# Fitting a nanobody to the helices and loops of a DUF309 protein

A protein surface that mixes hydrocarbon side chains with exposed backbone poses a double problem. A binder must cover the nonpolar patches while supplying partners for the polar groups it takes out of water. Here the surface belonged to a DUF309 domain-containing protein from a Marinimicrobia bacterium, and the binder was a nanobody.

Target sequence: MLTNEEKVNHLFEAGRRLFNSGEYFDAHEEWEEMWSEFNLPDRLFVQGLIQVTVSLYHLLTGNLKGSRNLMGRAIDKLTRRGPNGGRWNPSQRGINSTTFIEEIERCAKEINRIDNPADFNWNLVPRLQSAEKNREEEQL

Starting nanobody: QVQLVESGGGLVQVGGSLRLSCVVSGSISRLYAMGWYRQAPGKRREMVADIFINGNTNYAGSVKGRFTISRDNAKKTSYLQMNNVKPEDTGVYYCRLVSLRTYWGQGTQVTVSS

Predicted complex (target, then binder):
């Protein structure tokens, strides 16, 4: 029988795995369940991740306007709504969130620059990597 | 390795029809977007049509209503149906695949004769 914390961690990791494999629709569904069914202390951070993910899904379906709108909202949450003067913990939820956010900002610039969603450079999309101190533990 | 092989190009009379095919061979992780681009002599390569993972399409204004793009994901193939062709449709048509990288075919010549 899983505790609420264990259920939340399971959903987060499922979404992370799906995001890292490019399954953006499925990833957002895992994180949306997490966000909607549980009382999260970092709701805006998780919502920011959801919005990045749906923004990327909009690109896959040719909706550049939708992608831009959601990415703008995501960037606001990830860079301006954290508890430390707008910032989130560098290892928020065990990921290297600083690096991820920096790389997503580059994605946002590209989304705003291109005229055709088919021109998006998918190599810009980062993986949600473990925080540096946790990387060794995951390999064991 | 990943290769894009176009077929179906050639000579066509004004007002006629032609169907281009592009088959993706090799190991590829994702077929995000497939498309057709063209280049006339002395001009820049331009988008003709794109088709996205869910079947959504986008067309250049100059071909809208005359050309139709489609894809068969099981066969890793895109098609460009060209109807009511005009002299300005003459050029080299390139297949494009967007995955983690962008891939291009070598091109197939379409020549519209009066």
């Amino acid at each position: 029988m899983l505790t609420n914390e264990e259920k939340v961690n399971h959903l987060f990791e499922a979404g992370r795995r799906l995001f890292n494999s490019g399954e953006y629709f499925d990833a957002h569904e895992e994180w949306e369940e997490m966000w909607s069914e549980f009382n999260l202390p970092d709701r805006l951070f998780v919502q920011g991740l959801i919005q990045v993910t749906v923004s990327l899904y909009h690109l896959l379906t040719g909706n550049l306007k939708g992608s831009r709108n959601l990415m703008g909202r995501a960037i606001d949450k990830l860079t301006r709504r954290g508890p430390n003067g707008g910032r989130w913990n560098p290892s928020q939820r065990g990921i290297n969130s600083t690096t991820f956010i920096e790389e997503i900002e580059r994605c946002a610039k590209e989304i705003n620059r291109i005229d055709n969603p088919a021109d998006f450079n998918w190599n810009l999309v980062p993986r949600l990597q473990s925080a540096e101190k946790n990387r060794e533990e995951e390999q064991l | 390795q990943v290769q894009l092989v176009e077929s179906g190009g050639g000579l066509v009379q004004v007002g006629g029809s032609l169907r281009l095919s592009c088959v993706v061979s090799g190991s590829i992780s994702r077929l995000y977007a497939m498309g057709w681009y063209r280049q006339a002599p002395g001009k820049r390569r331009e988008m003709v049509a794109d088709i996205f993972i869910n079947g959504n399409t986008n067309y250049a204004g100059s071909v809208k209503g005359r050309f139709t793009i489609s894809r068969d994901n099981a066969k890793k193939t895109s098609y460009l149906q060209m109807n009511n062709v005009k002299p300005e449709d003459t050029g080299v048509y390139y297949c494009r695949l967007v995955s983690l990288r962008t891939y291009w075919g070598q091109g197939t010549q379409v020549t519209v004769s009066s």

All structures were computed, and every change in binding reflects a model's assessment of the predicted interface, not a measurement. Residues are numbered sequentially along each chain, without an antibody numbering scheme.

In the starting model, the nanobody's CDR1 loop reached target residues Ser21 to Glu23, Leu60 and Trp122. CDR2 lay across the target's Leu60 to Gly62 and Asn116 to Ala118, while CDR3 met its Ala118, Asp119 and Asn123. Each design was made from, and compared with, the best one so far, called the parent.

## 1. Positions 52, 100 and 102

Changing Phe52 to Tyr in CDR2, with Leu100 to Thr and Thr102 to Ile in CDR3, improved the modelled interface. Phe52 had packed against the target's Leu60, Thr61, Gly62, Pro117 and Ala118. Tyrosine kept this packing and added hydrogen bonds to target Asn116 and the backbone of Ala118, as its hydroxyl allows.

Thr100 only grazed target Trp122 and Asn123, without Leu100's backbone hydrogen bond to Asn123, and Ile102 brushed target Ala118. Tyr52 offered the most plausible explanation, although the changes were not separated. This design became the parent.

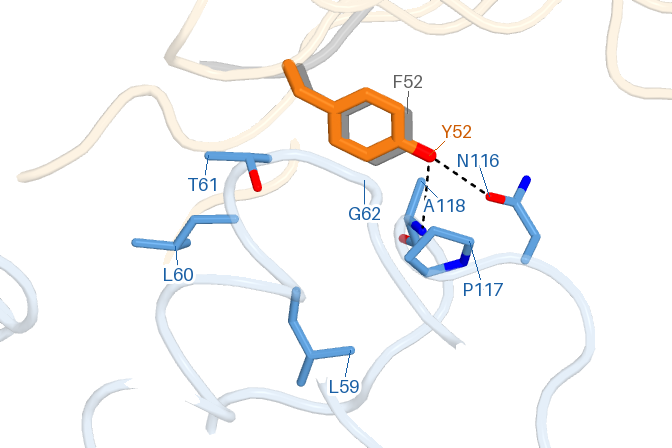
Phe52 to Tyr beside target Leu60 to Gly62 and Asn116 to Ala118, with the old side chain gray, the new one orange and the target's residues blue. The close-ups each come from a single predicted structure, whose polar contacts are dashed; only those that persist from model to model count as bonds in the text.

## 2. Positions 32 and 96

Tyr32 to Lys in CDR1, together with Arg96 to Leu in CDR3, produced a large predicted loss. Tyr32 had rested on the target's Leu60 and Trp122. Arg96 had formed a salt bridge with target Asp119 and a hydrogen bond to the Ala118 backbone. The variant could not be placed confidently, so its contacts were unknown. Either a charge beside a nonpolar patch or the missing salt bridge could have been responsible. The parent was kept.

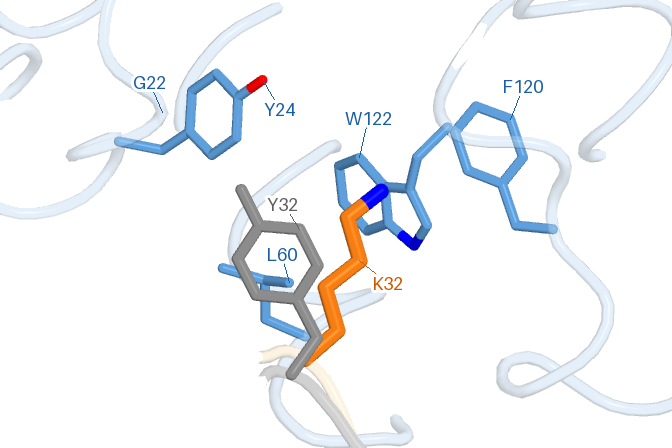
Tyr32 to Lys, laid onto the parent's pose, near target Leu60, Phe120 and Trp122.

## 3. Position 98

With Val98 to Asn in CDR3, the nanobody was predicted to bind better. Valine had simply packed on target Ala118, whereas asparagine hydrogen-bonded to the backbone of Ala118 and Phe120. The nanobody's Ala33 also came to rest against Ala118. A small amide probably suited this spot because it could satisfy exposed peptide groups, which valine's side chain cannot do. Asn98 was carried forward.

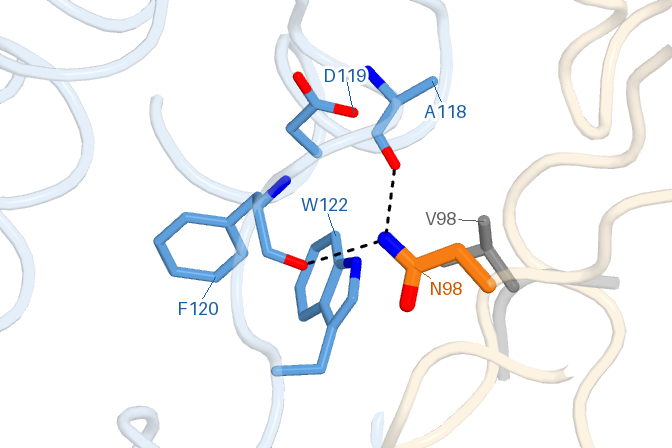
Val98 to Asn beside target Ala118, Asp119, Phe120 and Trp122.

## 4. Positions 56 and 96

When Asn56 to Leu in CDR2 was paired with Arg96 to Glu, the modelled interface deteriorated sharply, and the pair was discarded. No reliable binding geometry emerged. Leucine's side chain could not replace Asn56's hydrogen bond to the target's Thr61 backbone, and glutamate would be expected to repel target Asp119, which arginine had attracted. Their separate costs remained unknown.

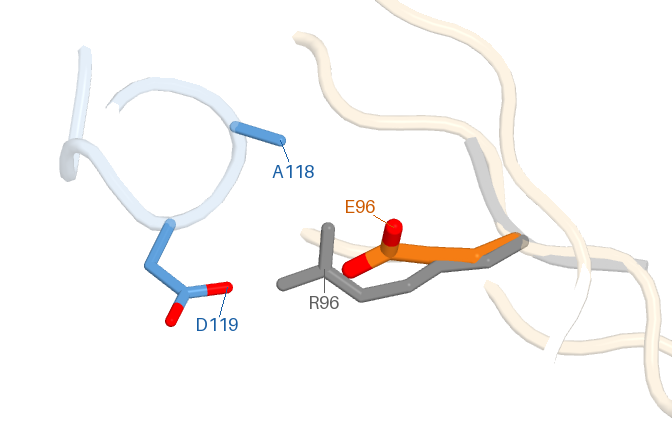
Arg96 to Glu, laid onto the parent's pose, near target Ala118 and Asp119.

## 5. Position 54

Asn54 to Tyr in CDR2 left predicted affinity essentially unchanged. Asparagine had packed on target Thr61, while the larger ring lay against target Tyr57 and Leu60. Meanwhile, the nanobody's Tyr52 lost touch with Leu60, and its Asn56 exchanged a hydrogen bond to the Thr61 backbone for packing on that residue. Gains and losses appeared to cancel, and the parent stayed.

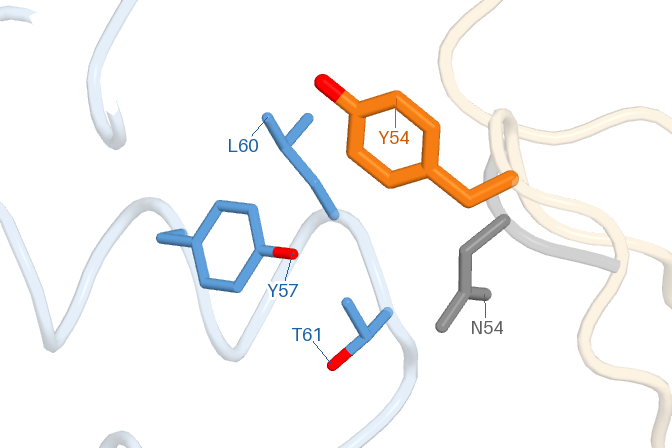
Asn54 to Tyr beside target Tyr57, Leu60 and Thr61.

## 6. Positions 50 and 58

The combination of Asp50 to Tyr and Asn58 to Tyr was predicted to bind far worse. Asp50 of CDR2 had hydrogen-bonded to target Asn116 and packed on Ala118, while nearby Asn58 had made no lasting contact. A bulky ring at position 50 may have crowded the target's loop, but the variant's position was too uncertain to tell. Neither change was kept.

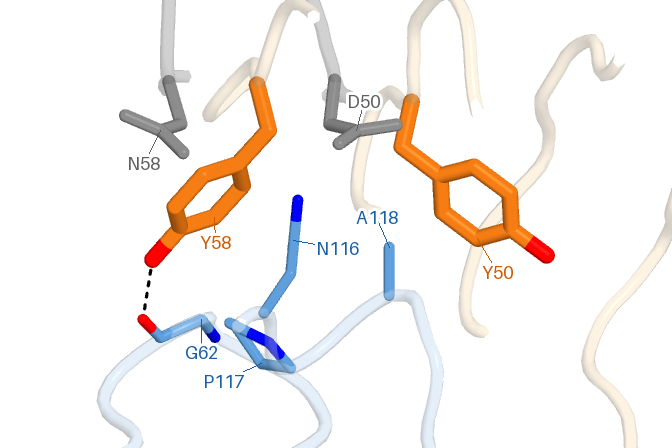
Asp50 to Tyr and Asn58 to Tyr near target Gly62, Asn116, Pro117 and Ala118.

## 7. Position 52

Tyr52 to Leu, made alone, gave much lower predicted affinity and no dependable model of the complex. Tyrosine had spanned two target segments, Leu60 to Gly62 and Asn116 to Ala118. Leucine is shorter and lacks both the flat ring and the hydroxyl. Because phenylalanine had supported an interface in the starting design, the ring's shape probably mattered in addition to the hydrogen bonds. Tyr52 was retained.

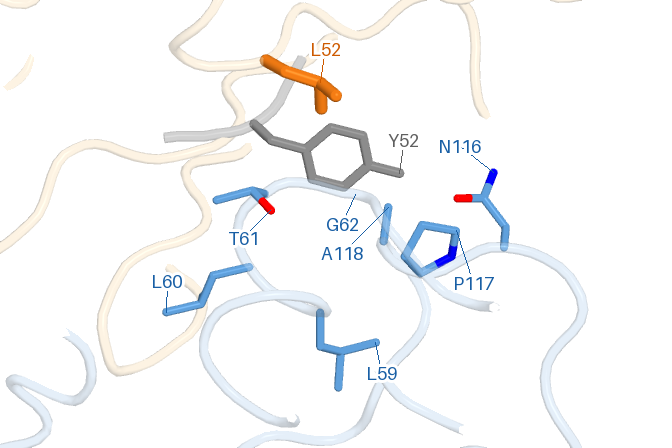
Tyr52 to Leu between target Leu60 to Gly62 and Asn116 to Ala118.

## 8. Positions 50 and 98

A large predicted loss followed Asp50 to Pro with Asn98 to Arg, so the parent stood. Proline could not reproduce Asp50's hydrogen bond to target Asn116. Arginine can donate hydrogen bonds, but may have been too long for the place where Asn98 met the target's Ala118 and Phe120 backbone. Without a trustworthy pose, both explanations remained conjectures.

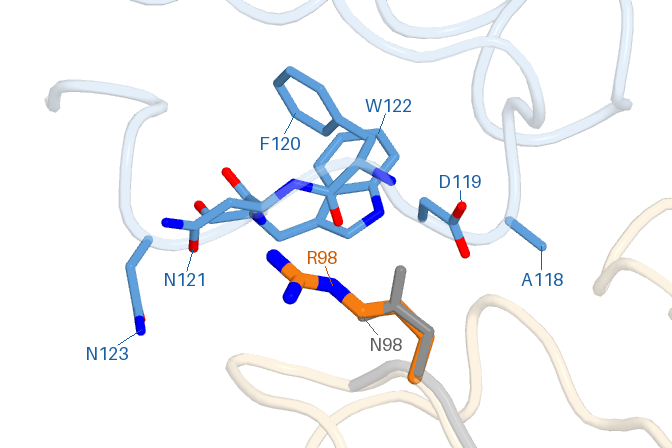
Asn98 to Arg, laid onto the parent's pose, near target Ala118 to Asn123.

## 9. Positions 32 and 54

Tyr32 to Asp and Asn54 to His together made the modelled interface deteriorate severely, leaving the pose unresolved. Aspartate offered a short, charged side chain where a ring had covered target Leu60 and Trp122. Histidine replaced the asparagine that had touched target Thr61. Since position 54 had tolerated tyrosine, position 32 was the likelier source of the loss. Both changes were dropped.

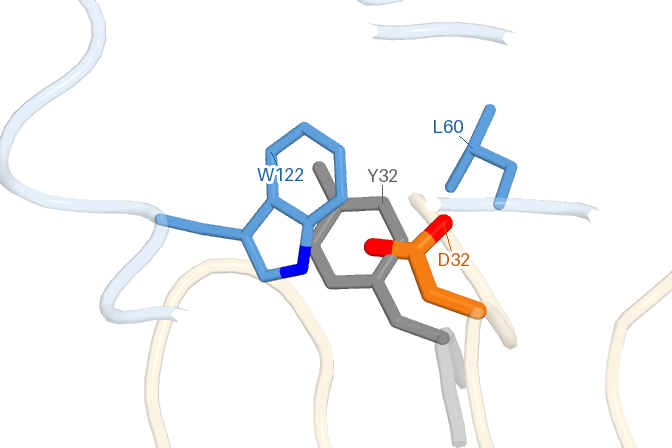
Tyr32 to Asp near target Leu60 and Trp122.

## 10. Position 32

Tyr32 to Thr by itself was predicted to bind much worse and was set aside. Again the model found no convincing placement. Threonine is uncharged, so an unwanted charge could not explain every loss at this position. Lysine, aspartate and threonine all lacked the broad aromatic face that had packed on target Leu60 and Trp122, suggesting that this coverage was what counted.

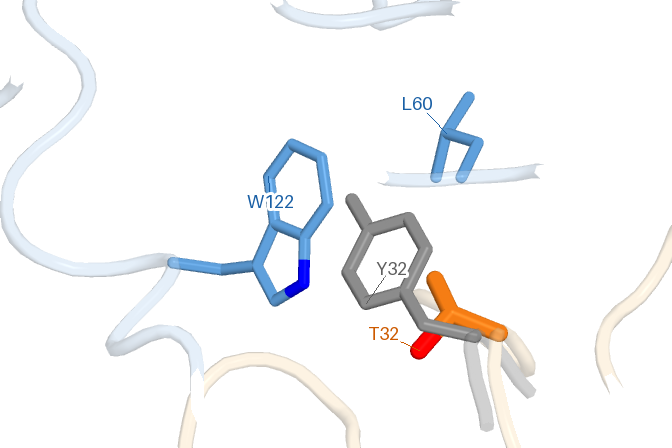
Tyr32 to Thr, laid onto the parent's pose, near target Leu60 and Trp122.

## 11. Positions 50, 53 and 102

For Asp50 to Asn, Ile53 to Val and Ile102 to Pro, predicted affinity was far lower. Asn50 still packed on target Ala118 but lacked aspartate's hydrogen bond to Asn116. Also lost were the hydrogen bonds from the nanobody's framework Tyr37 to Asn116 and from its Tyr52 to the Ala118 backbone.

Val53 in CDR2 kept isoleucine's packing on target Leu60 and formed a backbone-to-backbone hydrogen bond with it, while Pro102 gave up a faint contact with Ala118. The pattern suggested that Asp50 helped organize a polar network, although proline might also have distorted CDR3. The parent was retained.

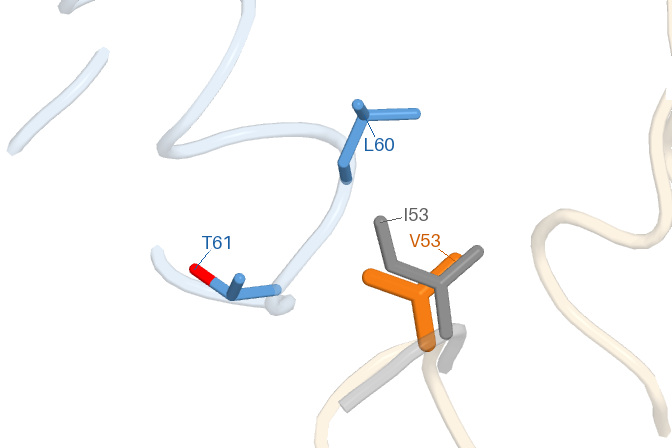
Ile53 to Val beside target Leu60 and Thr61.

## 12. Positions 96 and 102

Arg96 to Phe, accompanied by Ile102 to Thr, brought a steep predicted loss and was not adopted. The binding geometry was uncertain. Ile102 had only skimmed target Ala118, and threonine had occupied that position at the start. Suspicion therefore fell on Phe96, which could neither pair with target Asp119 nor hydrogen-bond to the Ala118 backbone through its side chain.

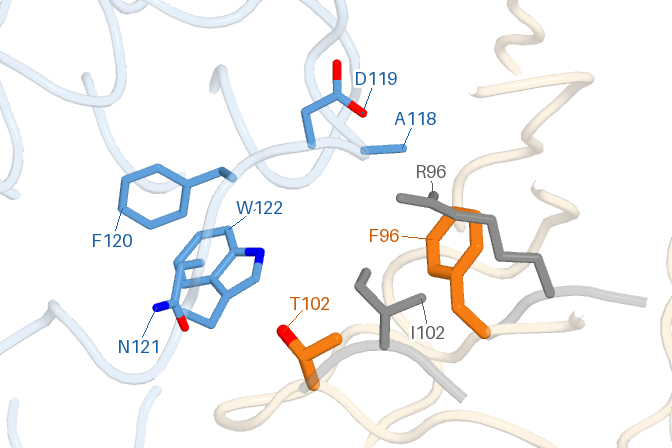
Arg96 to Phe and Ile102 to Thr near target Ala118 to Trp122.

## 13. Positions 33, 98 and 100

With Ala33 to Pro, Asn98 to Val and Thr100 to Leu, the modelled interface deteriorated greatly and no credible pose remained. In the parent, Ala33 had packed on target Ala118, and Thr100's backbone had by then formed a hydrogen bond with target Asn123. Restoring valine removed the amide that had bonded to the target's backbone and had improved the prediction in design 3. Proline may also have strained CDR1 beside Tyr32. None of the changes was kept.

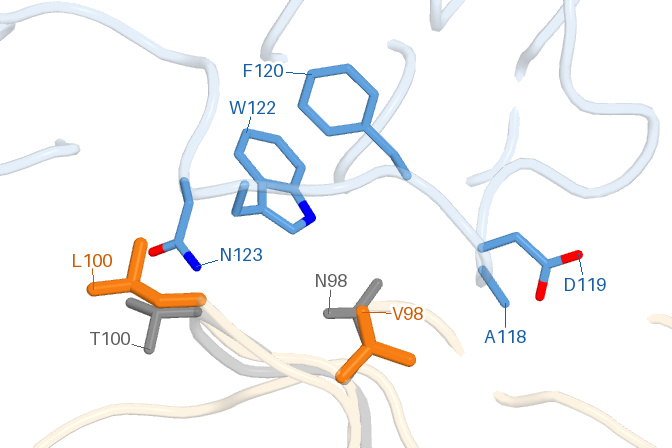
Asn98 to Val and Thr100 to Leu, laid onto the parent's pose, near target Ala118, Phe120, Trp122 and Asn123.

## 14. Positions 28 and 54

Ile28 to Val in CDR1, combined with Asn54 to Tyr, yielded a predicted gain. As in design 5, Tyr54 packed on target Tyr57 and Leu60 instead of Thr61, with the same adjustments at the nanobody's Tyr52 and Asn56. Its Arg30 also lost a hydrogen bond to the target's Ser21 backbone.

Tyr54 alone had been neutral, so Val28 apparently contributed, at least in this pairing. Yet neither isoleucine nor valine at position 28 steadily touched the target, and the contacts did not explain the gain. This design became the parent.

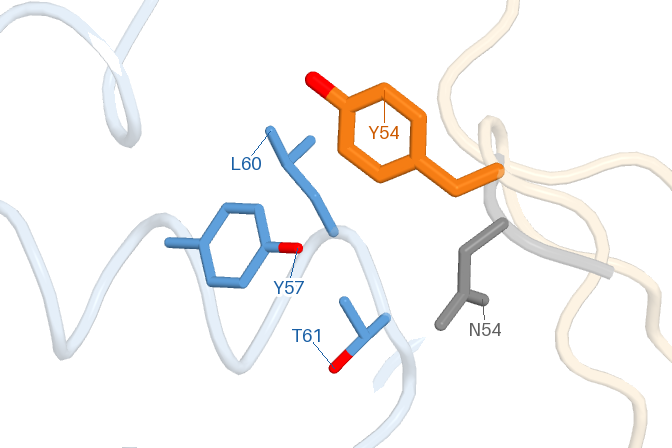
Asn54 to Tyr with target Tyr57, Leu60 and Thr61.

## 15. Positions 30, 99 and 102

The design with Arg30 to Gln, Ser99 to Val and Ile102 to Leu was predicted to bind far worse, and the parent was kept. Arg30 in CDR1 had hydrogen-bonded to the backbone of target Gly22, whereas the shorter, neutral glutamine merely grazed Ser21. In CDR3, positions 99 and 102 kept their slight contacts with target Trp122 and Ala118, respectively. Arginine's lost bond was the clearest difference, but its effect was not isolated.

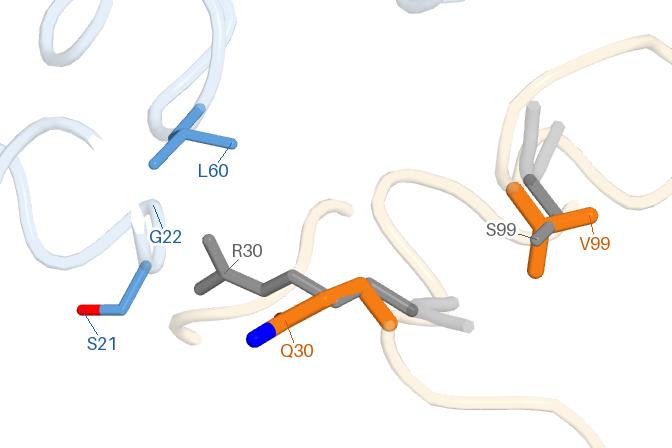
Arg30 to Gln and Ser99 to Val near target Ser21, Gly22 and Leu60.

## The resulting nanobody

Design 14 was the best overall, with a confidently modelled interface and much higher predicted affinity than the start. It carried Ile28 to Val, Phe52 to Tyr, Asn54 to Tyr, Val98 to Asn, Leu100 to Thr and Thr102 to Ile.

Final sequence: QVQLVESGGGLVQVGGSLRLSCVVSGSVSRLYAMGWYRQAPGKRREMVADIYIYGNTNYAGSVKGRFTISRDNAKKTSYLQMNNVKPEDTGVYYCRLNSTRIYWGQGTQVTVSS

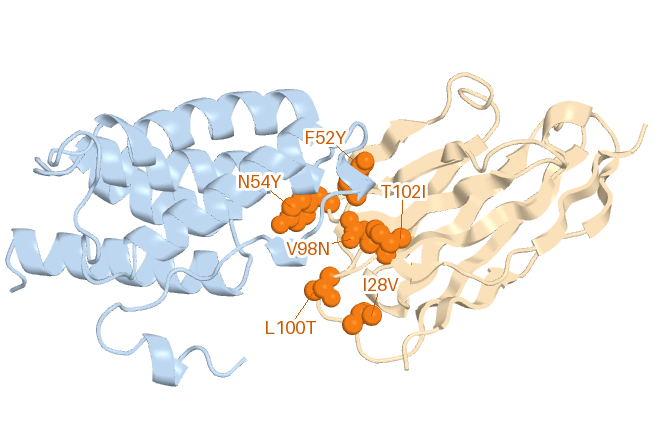
The final complex, with the target pale blue, the nanobody pale orange and side chains that differ from the start shown as orange spheres.

## What the target asked of a binder

The predictions favored aromatic rings over the target's nonpolar surfaces. The nanobody's Tyr32 covered target Leu60 and Trp122, and its Tyr52 bridged Thr61 and Gly62 to the segment around Pro117. A single nonaromatic replacement at either position caused a large predicted loss. Position 54 was more permissive, accepting asparagine or tyrosine.

Along the target's Asn116 to Phe120, the predictions favored well-matched polar groups: Asp50, Tyr37 and Tyr52 for Asn116, Arg96 for Asp119, and Asn98 for the exposed backbone. Arg30 supplied a further hydrogen bond at target Gly22. Of these, Asn98 had the most direct support, since Arg30, Asp50 and Arg96 were changed only in combinations and Tyr37 was never varied.

The models thus argued against giving up the rings at 32 and 52 and, less directly, against removing the charges at 30, 50 and 96 or replacing the compact amide at 98 with a nonpolar or much longer side chain.